# Fitting a nanobody to a Vibrio glyoxalase

The target is a glyoxalase from Vibrio, possibly a single domain of the full protein. Its site is a helix and the loop leading into it, with neighbouring parts of the fold at the edges.

Target sequence: MISKDAVLRVTRRTDNLETIADMYKKALGFESLAEFKDEDGFDGVVLGHPHHNYHLEFTNRHGASEPKKEADEGFLVFFLPCSQEWEWACRSMIDAGFSYVTARNPVWRKLGKTFEDADGNRVVIQNRDWAM

Starting nanobody: QVQLVESGGGSVQAGGSLRLSCAASGVEDDDLNMGWFRQAPGKQREFVAAINEDTGNIYYADSVKGRFTITRDNAKNTMYLQMDSLKPEDTAVYYCNATEEEDDDDFEFYWGQGTQVTVSS

Backbone model:
């Protein structure tokens, strides 16, 4: 059983470490919580808020090239029931360099917008409570 | 056109209180969502609190829950932010905000001039 106090880390590889990290910091207001360079052939950064139970980690593997990601793989969903917070978050995504895209699953089109980062990873921001 | 005027900023020691006010004018539609954002030096503008006009639901950023209280006086078209138990990390320029949905998927953001809040240790 995973404790409710466990910290979730979502990790992704990228060939565009500096660009991707900057995009997520600007768009989501995340901080750099840790950085590492040349640790067992990886550079990386952990993004998030110090008191949240989740982090995003991006890593770059030296001498490797990451394959292009499929549109439906490994996206994130944030639920922001406050409309002003949601509207500002959507604006911040575009200002940080994300692109609007149309979600393939209709459930994400209602009350939400879908964004794509420089690697093709998708982030959905829903203007509703997660419990519906 | 919508205009927002903030007041109530100032300096206070940690543990103190301040009350911000935002007077709105030029509001022809009662459905504008209103709230407070803040921007600390070297940081991005961040959400603080809002009242969702159509539902009456009130929302707070996690960092201010239990310390800040947002209220609205509809008769005066004025929104308030009561800030209690202030911490040095609350130091920022506080902005009143109103948001209007444009055609399709665009948004119009109206901002006040901002009011400085400074919390000393």
């Amino acid at each position: 059983m995973i404790s409710k106090d466990a910290v979730l880390r979502v990790t992704r590889r990228t060939d565009n470490l500096e660009t991707i990290a900057d995009m997520y910091k600007k768009a989501l207001g995340f901080e750099s919580l840790a950085e590492f360079k040349d640790e067992d052939g990886f550079d990386g950064v952990v993004l998030g808020h110090p008191h949240h139970n989740y982090h995003l980690e991006f890593t770059n593997r030296h001498g490797a090239s990451e394959p292009k990601k499929e549109a439906d793989e490994g996206f994130l969903v944030f639920f922001l029931p406050c409309s002003q917070e949601w509207e500002w978050a959507c604006r911040s995504m575009i200002d940080a360099g994300f692109s609007y895209v149309t979600a393939r699953n209709p459930v994400w089109r209602k009350l939400g917008k879908t964004f794509e980062d420089a690697d093709g990873n998708r982030v959905v921001i829903q203007n509703r409570d997660w419990a519906m | 056109q919508v205009q927002l005027v903030e007041s109530g900023g100032g300096s206070v020691q940690a543990g103190g209180s301040l009350r911000l006010s935002c007077a709105a004018s030029g509001v022809e539609d009662d459905d504008l969502n209103m709230g407070w954002f803040r921007q600390a030096p070297g940081k991005q503008r961040e959400f603080v609190a809002a009242i969702n006009e159509d539902t009456g639901n009130i929302y707070y950023a996690d960092s201010v829950k239990g310390r800040f209280t947002i209220t609205r006086d509809n008769a005066k078209n004025t929104m308030y932010l009561q800030m209690d138990s202030l911490k040095p990390e609350d130091t920022a320029v506080y902005y009143c905000n109103a948001t209007e949905e444009e055609d399709d998927d665009d948004f119009e953001f109206y901002w006040g001039q901002g009011t400085q809040v400074t919390v000393s240790s």

On the target, P81 and C82 lie in that loop, the helix includes S83 through R91, and K113 sits on a nearby strand. Numbering is sequential along each chain, without an antibody numbering scheme. Every structure and binding outcome here is a prediction, with no affinity measurement behind it.

Each variant carries one or more nanobody swaps and is compared with the incumbent, the best design so far.

## CDR3 and the helix face

What does F107Y, in CDR3, do to the starting design?

Result: Predicted affinity is essentially unchanged, and the start remains the incumbent. Tyrosine keeps phenylalanine's packing against target W86 and E87, trading contact with K113 for a backbone-mediated hydrogen bond with R91. Elsewhere, some contacts with target Q84 loosen.

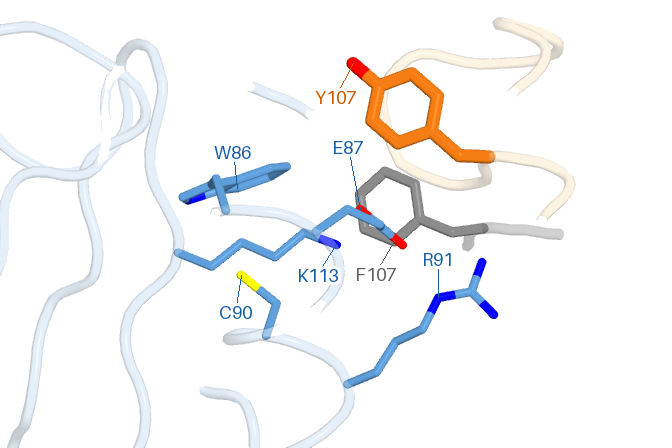
F107Y near target W86, E87, R91 and K113, with the old side chain gray, the new one orange and target residues blue. Here and below, any dashes link polar atoms that lie close in one sampled model; the description keeps to bonds found in a majority of the models.

How does G35S+Y59P+D105W+F109L, spanning all three CDRs, fare?

Result: It is a far poorer predicted binder, with no reliable placement on the target. The swaps disturb a glycine bonded to target Q84, an aspartate paired with K113, and aromatic rings lying against the loop and helix. Any of these could be responsible.

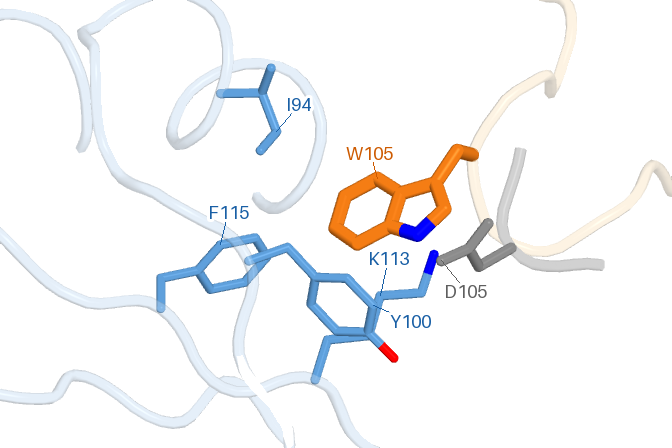
D105W near target I94, Y100, K113 and F115.

What about N97Y, at the base of CDR3?

Result: Predicted affinity decreases sharply. The asparagine hydrogen-bonds to target Q84, whereas the tyrosine variant finds no convincing pose. A bulky, rigid ring probably cannot fit where the small amide sits.

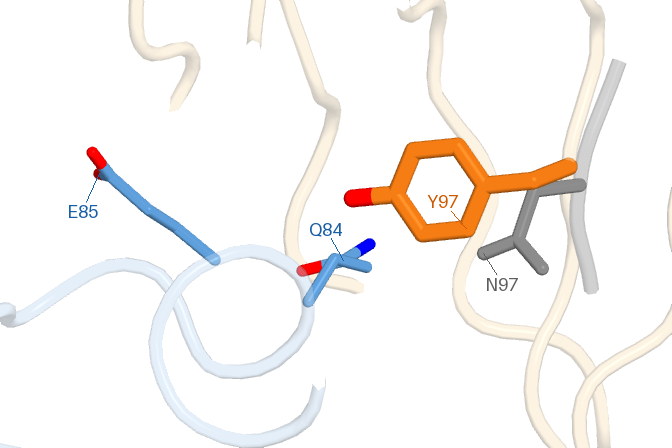
N97Y near target Q84 and E85.

## CDR1, CDR2 and the base of CDR3

Does L32Y, in CDR1, make a difference?

Result: Predicted affinity increases, and this variant becomes the incumbent. Neither residue touches the target consistently, but binder N33 now packs against target E87 and binder F107 reaches target C90. The tyrosine may act indirectly by adjusting the loops.

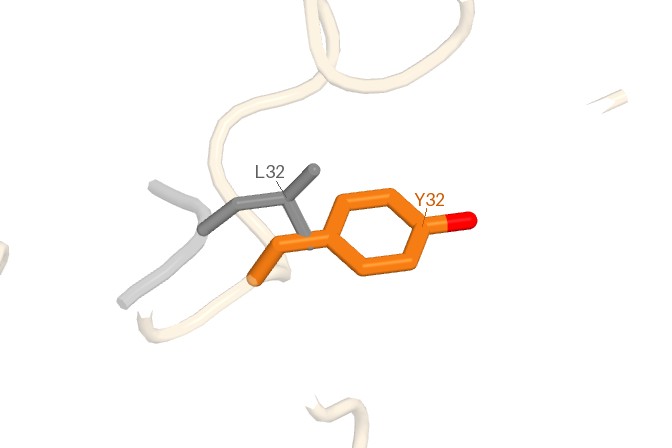
L32Y, with no target residue close enough to draw.

How does I51L, in CDR2, compare?

Result: Predicted binding holds level, so the swap is not kept. Neither side chain has lasting contact with the target. The newly gained contacts with target E87 and C90 disappear at no evident cost, so they alone are unlikely to explain the benefit of L32Y.

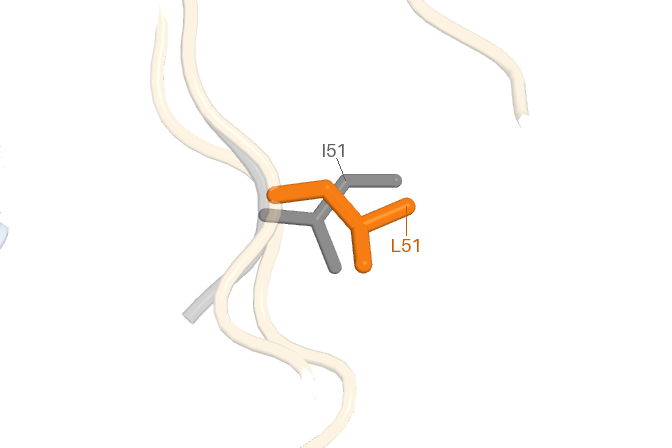
I51L, with no target residue close enough to draw.

What happens with T99S, in CDR3?

Result: The variant is a better predicted binder and takes over as incumbent. Threonine only packs against target E87, while serine hydrogen-bonds to both Q84 and E87. Removing the methyl group plausibly lets the hydroxyl settle between these polar partners. Binder N52 also gains a hydrogen bond to target S83.

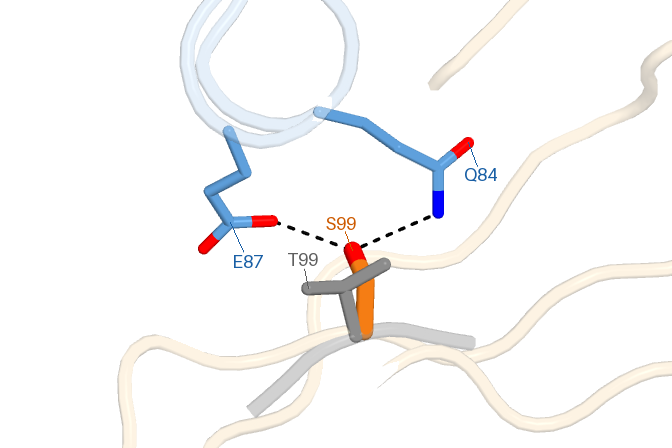
T99S near target Q84 and E87.

Where does N97K+E101T+F107G+F109L, all in CDR3, land?

Result: Predicted affinity decreases, and the incumbent stays. Binder K97 keeps hydrogen bonding to target Q84 and adds a salt bridge to E87. However, T101 loses the salt bridge to target K113, G107 gives up the ring's broad hold on the helix, and L109 misses target W88. Together, these losses seem to outweigh the new charge pair.

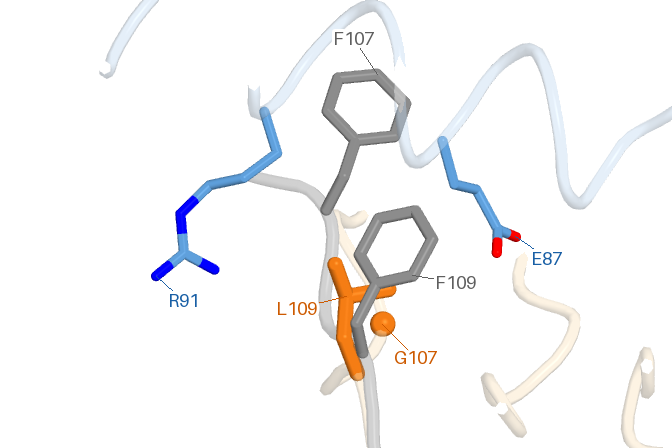
F107G and F109L near target E87 and R91, with the old binder laid onto the new pose.

## The target's loop and the adjoining helix

How does G35A+N52L+Y59F+D105E, across the three CDRs, perform?

Result: This is a much poorer predicted binder. A35 packs against target Q84 where glycine made a backbone hydrogen bond, and leucine cannot replace N52's hydrogen bonds to target P81 and S83. F59 preserves the packing on the target's loop, while E105 only grazes target Y100 and K113. Lost polar contacts are a likely cause, though no swap is isolated.

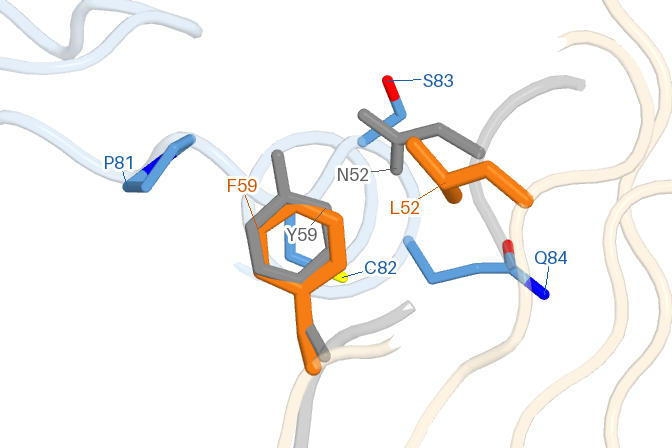
N52L and Y59F near target P81, C82, S83 and Q84.

What follows from A50G+Y59D+S99A+E100N, in CDR2 and CDR3?

Result: Predicted affinity decreases greatly. G50 nearly loses touch with target Q84, D59 keeps target C82 but loses P81, and A99 lacks the hydroxyl that bonded to target Q84 and E87. Binder position 100 stays marginal. The combination thins both packing and hydrogen bonding, which may account for the drop.

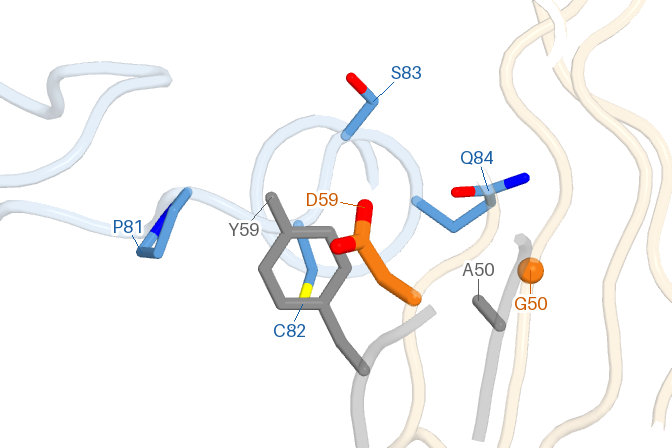
Y59D and A50G near target P81, C82, S83 and Q84.

What does one added hydroxyl, F109Y in CDR3, do?

Result: It makes a far poorer predicted binder. Phenylalanine nestles against target E87, W88 and R91, but tyrosine merely brushes R91. The ring tip probably lacks room or a suitable partner for a hydroxyl, unlike the more tolerant binder position 107.

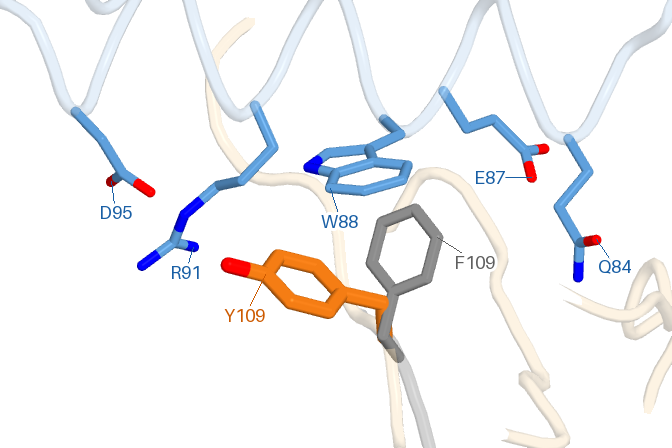
F109Y near target Q84, E87, W88, R91 and D95.

How does G35P+A50N, in CDR1 and CDR2, turn out?

Result: There is a large decrease in predicted affinity, and no dependable pose emerges. Both original residues are tiny and meet target Q84. Proline removes the backbone NH and asparagine adds bulk, so either could spoil that close approach.

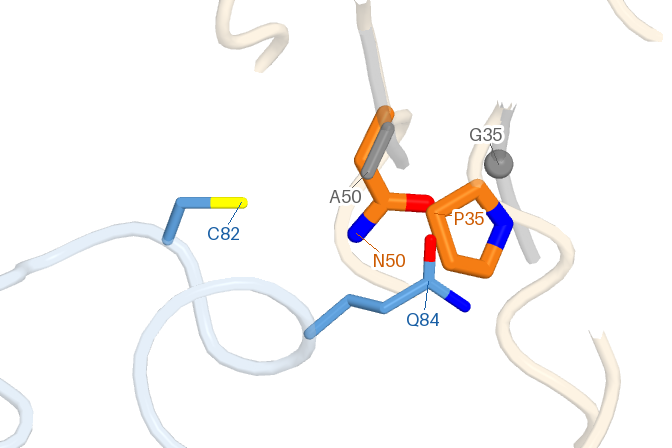
A50N and G35P near target C82 and Q84, with the variant laid onto the earlier design's pose.

And N52D+D105G, in CDR2 and CDR3?

Result: Predicted affinity increases, giving a new incumbent. D52 keeps hydrogen bonds to target S83 while letting go of P81 and C82. G105 trades packing on target Y100 for a backbone-mediated hydrogen bond with K113. Aspartate suits the exposed hydrogen-bond donors at a helix's start, and glycine may let CDR3 bend more easily, but their contributions cannot be separated.

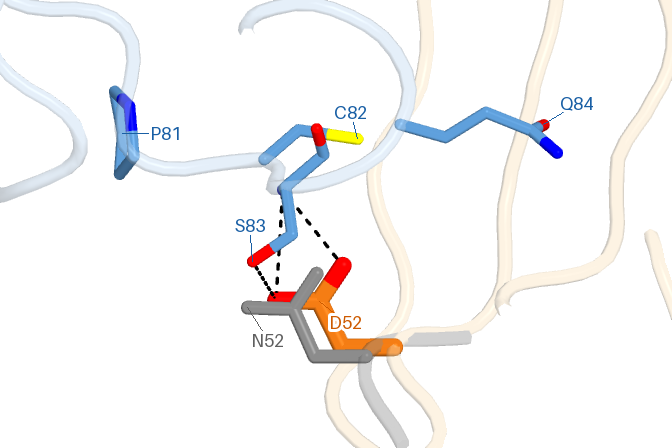
N52D near target P81, C82, S83 and Q84.

## Around target E87 and the outer loops

What is the effect of N33K+S99T, in CDR1 and CDR3?

Result: Predicted affinity barely moves, and the incumbent stands. K33 forms a salt bridge with target E87 but drops asparagine's hydrogen bond with Q84. T99 reverts to simply packing on target E87. The charge pair may offset the lost hydrogen bonds.

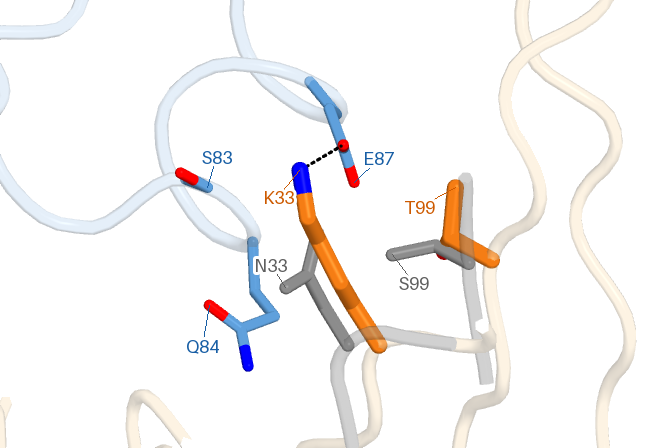
N33K and S99T near target S83, Q84 and E87.

Does E100L, in CDR3, matter?

Result: The variant is neither a better nor a poorer predicted binder, and it is not kept. Glutamate and leucine both only skim target E87, which probably explains why removing the charge matters so little.

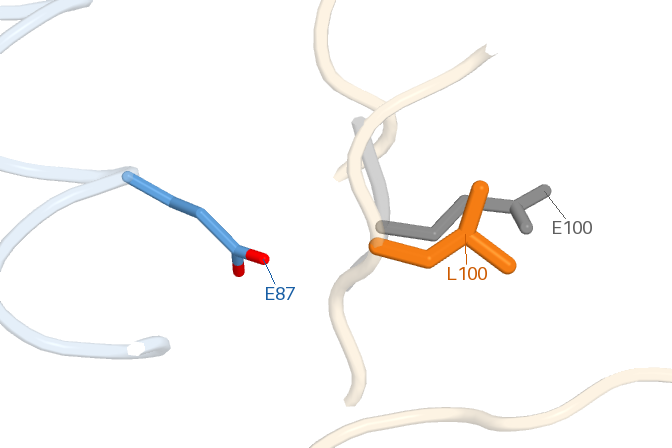
E100L near target E87.

How does D29L+E53K+D103E+E108V, spread over the CDRs, compare?

Result: It is a better predicted binder and becomes the incumbent. None of these positions touches the target steadily, before or after, although binder E101 gains a backbone-mediated hydrogen bond with target E87. Reduced negative charge may ease the approach to an acidic target, or the loops may shift. The contacts do not settle which swap helps.

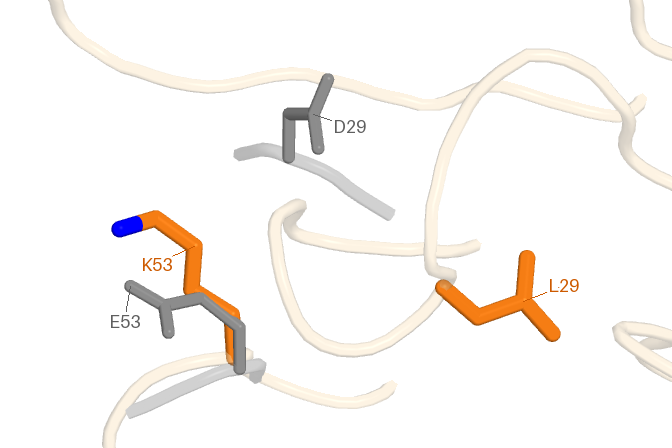
D29L and E53K, with the old binder laid onto the new pose and no target residue close enough to draw.

What does S99N, in CDR3, bring?

Result: Predicted affinity decreases steeply. Asparagine keeps the hydrogen bond to target E87 but loses the one to Q84, and binder E101 slips from target W86 and E87. Polarity alone seems insufficient here, as the longer amide probably fits less well than a compact hydroxyl.

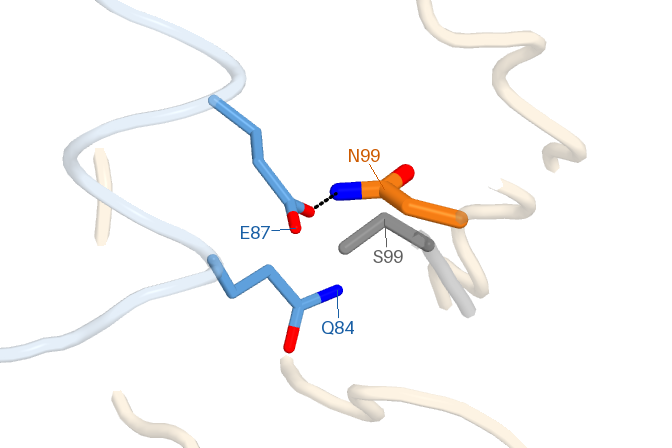
S99N near target Q84 and E87.

How about M34L+Y59E, in CDR1 and CDR2?

Result: A much poorer predicted binder results, and the incumbent stays. Binder position 34 hardly reaches target Q84 in either form. E59 retains target C82 but loses the ring's packing on P81. That loss is a plausible cause, though M34L could also disturb the nanobody's core.

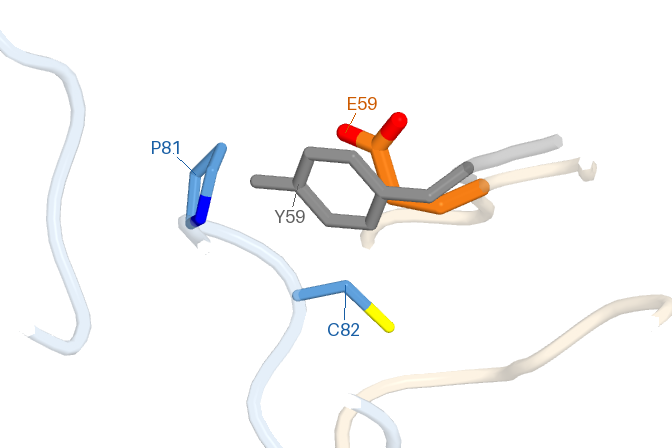
Y59E near target P81 and C82.

What comes of G35N+A98E+F107W+F109I, in CDR1 and CDR3?

Result: Predicted affinity decreases heavily, and the variant has no trustworthy pose. It enlarges two small residues near target Q84 and reshapes both phenylalanine contacts along the helix. Crowding and lost packing are both possible explanations.

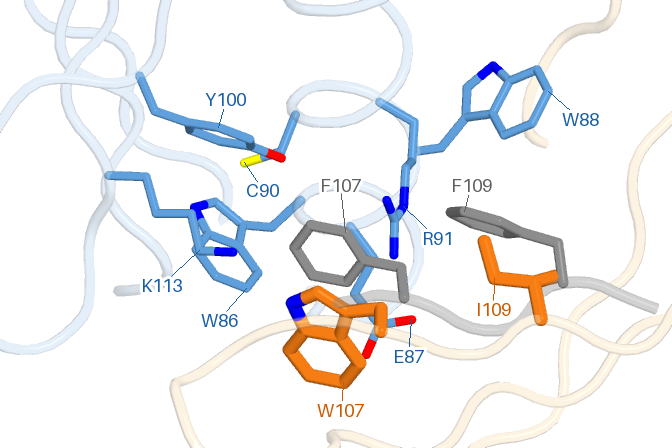
F107W and F109I near target W86, E87, W88, R91 and K113.

## What the target wants

The best design carries D29L+L32Y+N52D+E53K+T99S+D103E+D105G+E108V. It is a far better predicted binder than the start, with a confidently modelled interface.

Final nanobody: QVQLVESGGGSVQAGGSLRLSCAASGVELDDYNMGWFRQAPGKQREFVAAIDKDTGNIYYADSVKGRFTITRDNAKNTMYLQMDSLKPEDTAVYYCNASEEEEDGDFVFYWGQGTQVTVSS

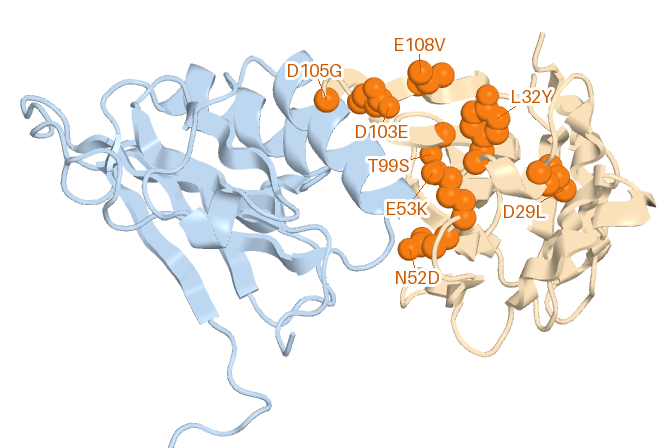
The whole final complex, with the target pale blue, the binder pale orange and side chains that differ from the start as orange spheres.

The predictions favor small residues around target Q84, which is met by binder N33, G35, A50, N97 and S99. Serine does best at 99, bridging target Q84 and E87, while asparagine there and tyrosine at 97 are costly. At binder 52, they favor a short hydrogen-bond acceptor facing target S83.

Aromatic rings surround this polar centre. Binder F109, F37 and W111 meet target W88, binder F107 lies along the helix, and binder F47 and Y59 cover the target's loop. The predictions favor phenylalanine over tyrosine at 109 but accept either at 107. Keeping G35 and Y59 looks prudent, since every variant altering them fares much worse, though always alongside other swaps.

At the edge, binder E101 pairs with target K113. Away from the contacts, the predictions favor Y32 and, as a group, the swaps that reduce negative charge. They argue against crowding target Q84 or giving up aromatic packing, even when a new salt bridge appears.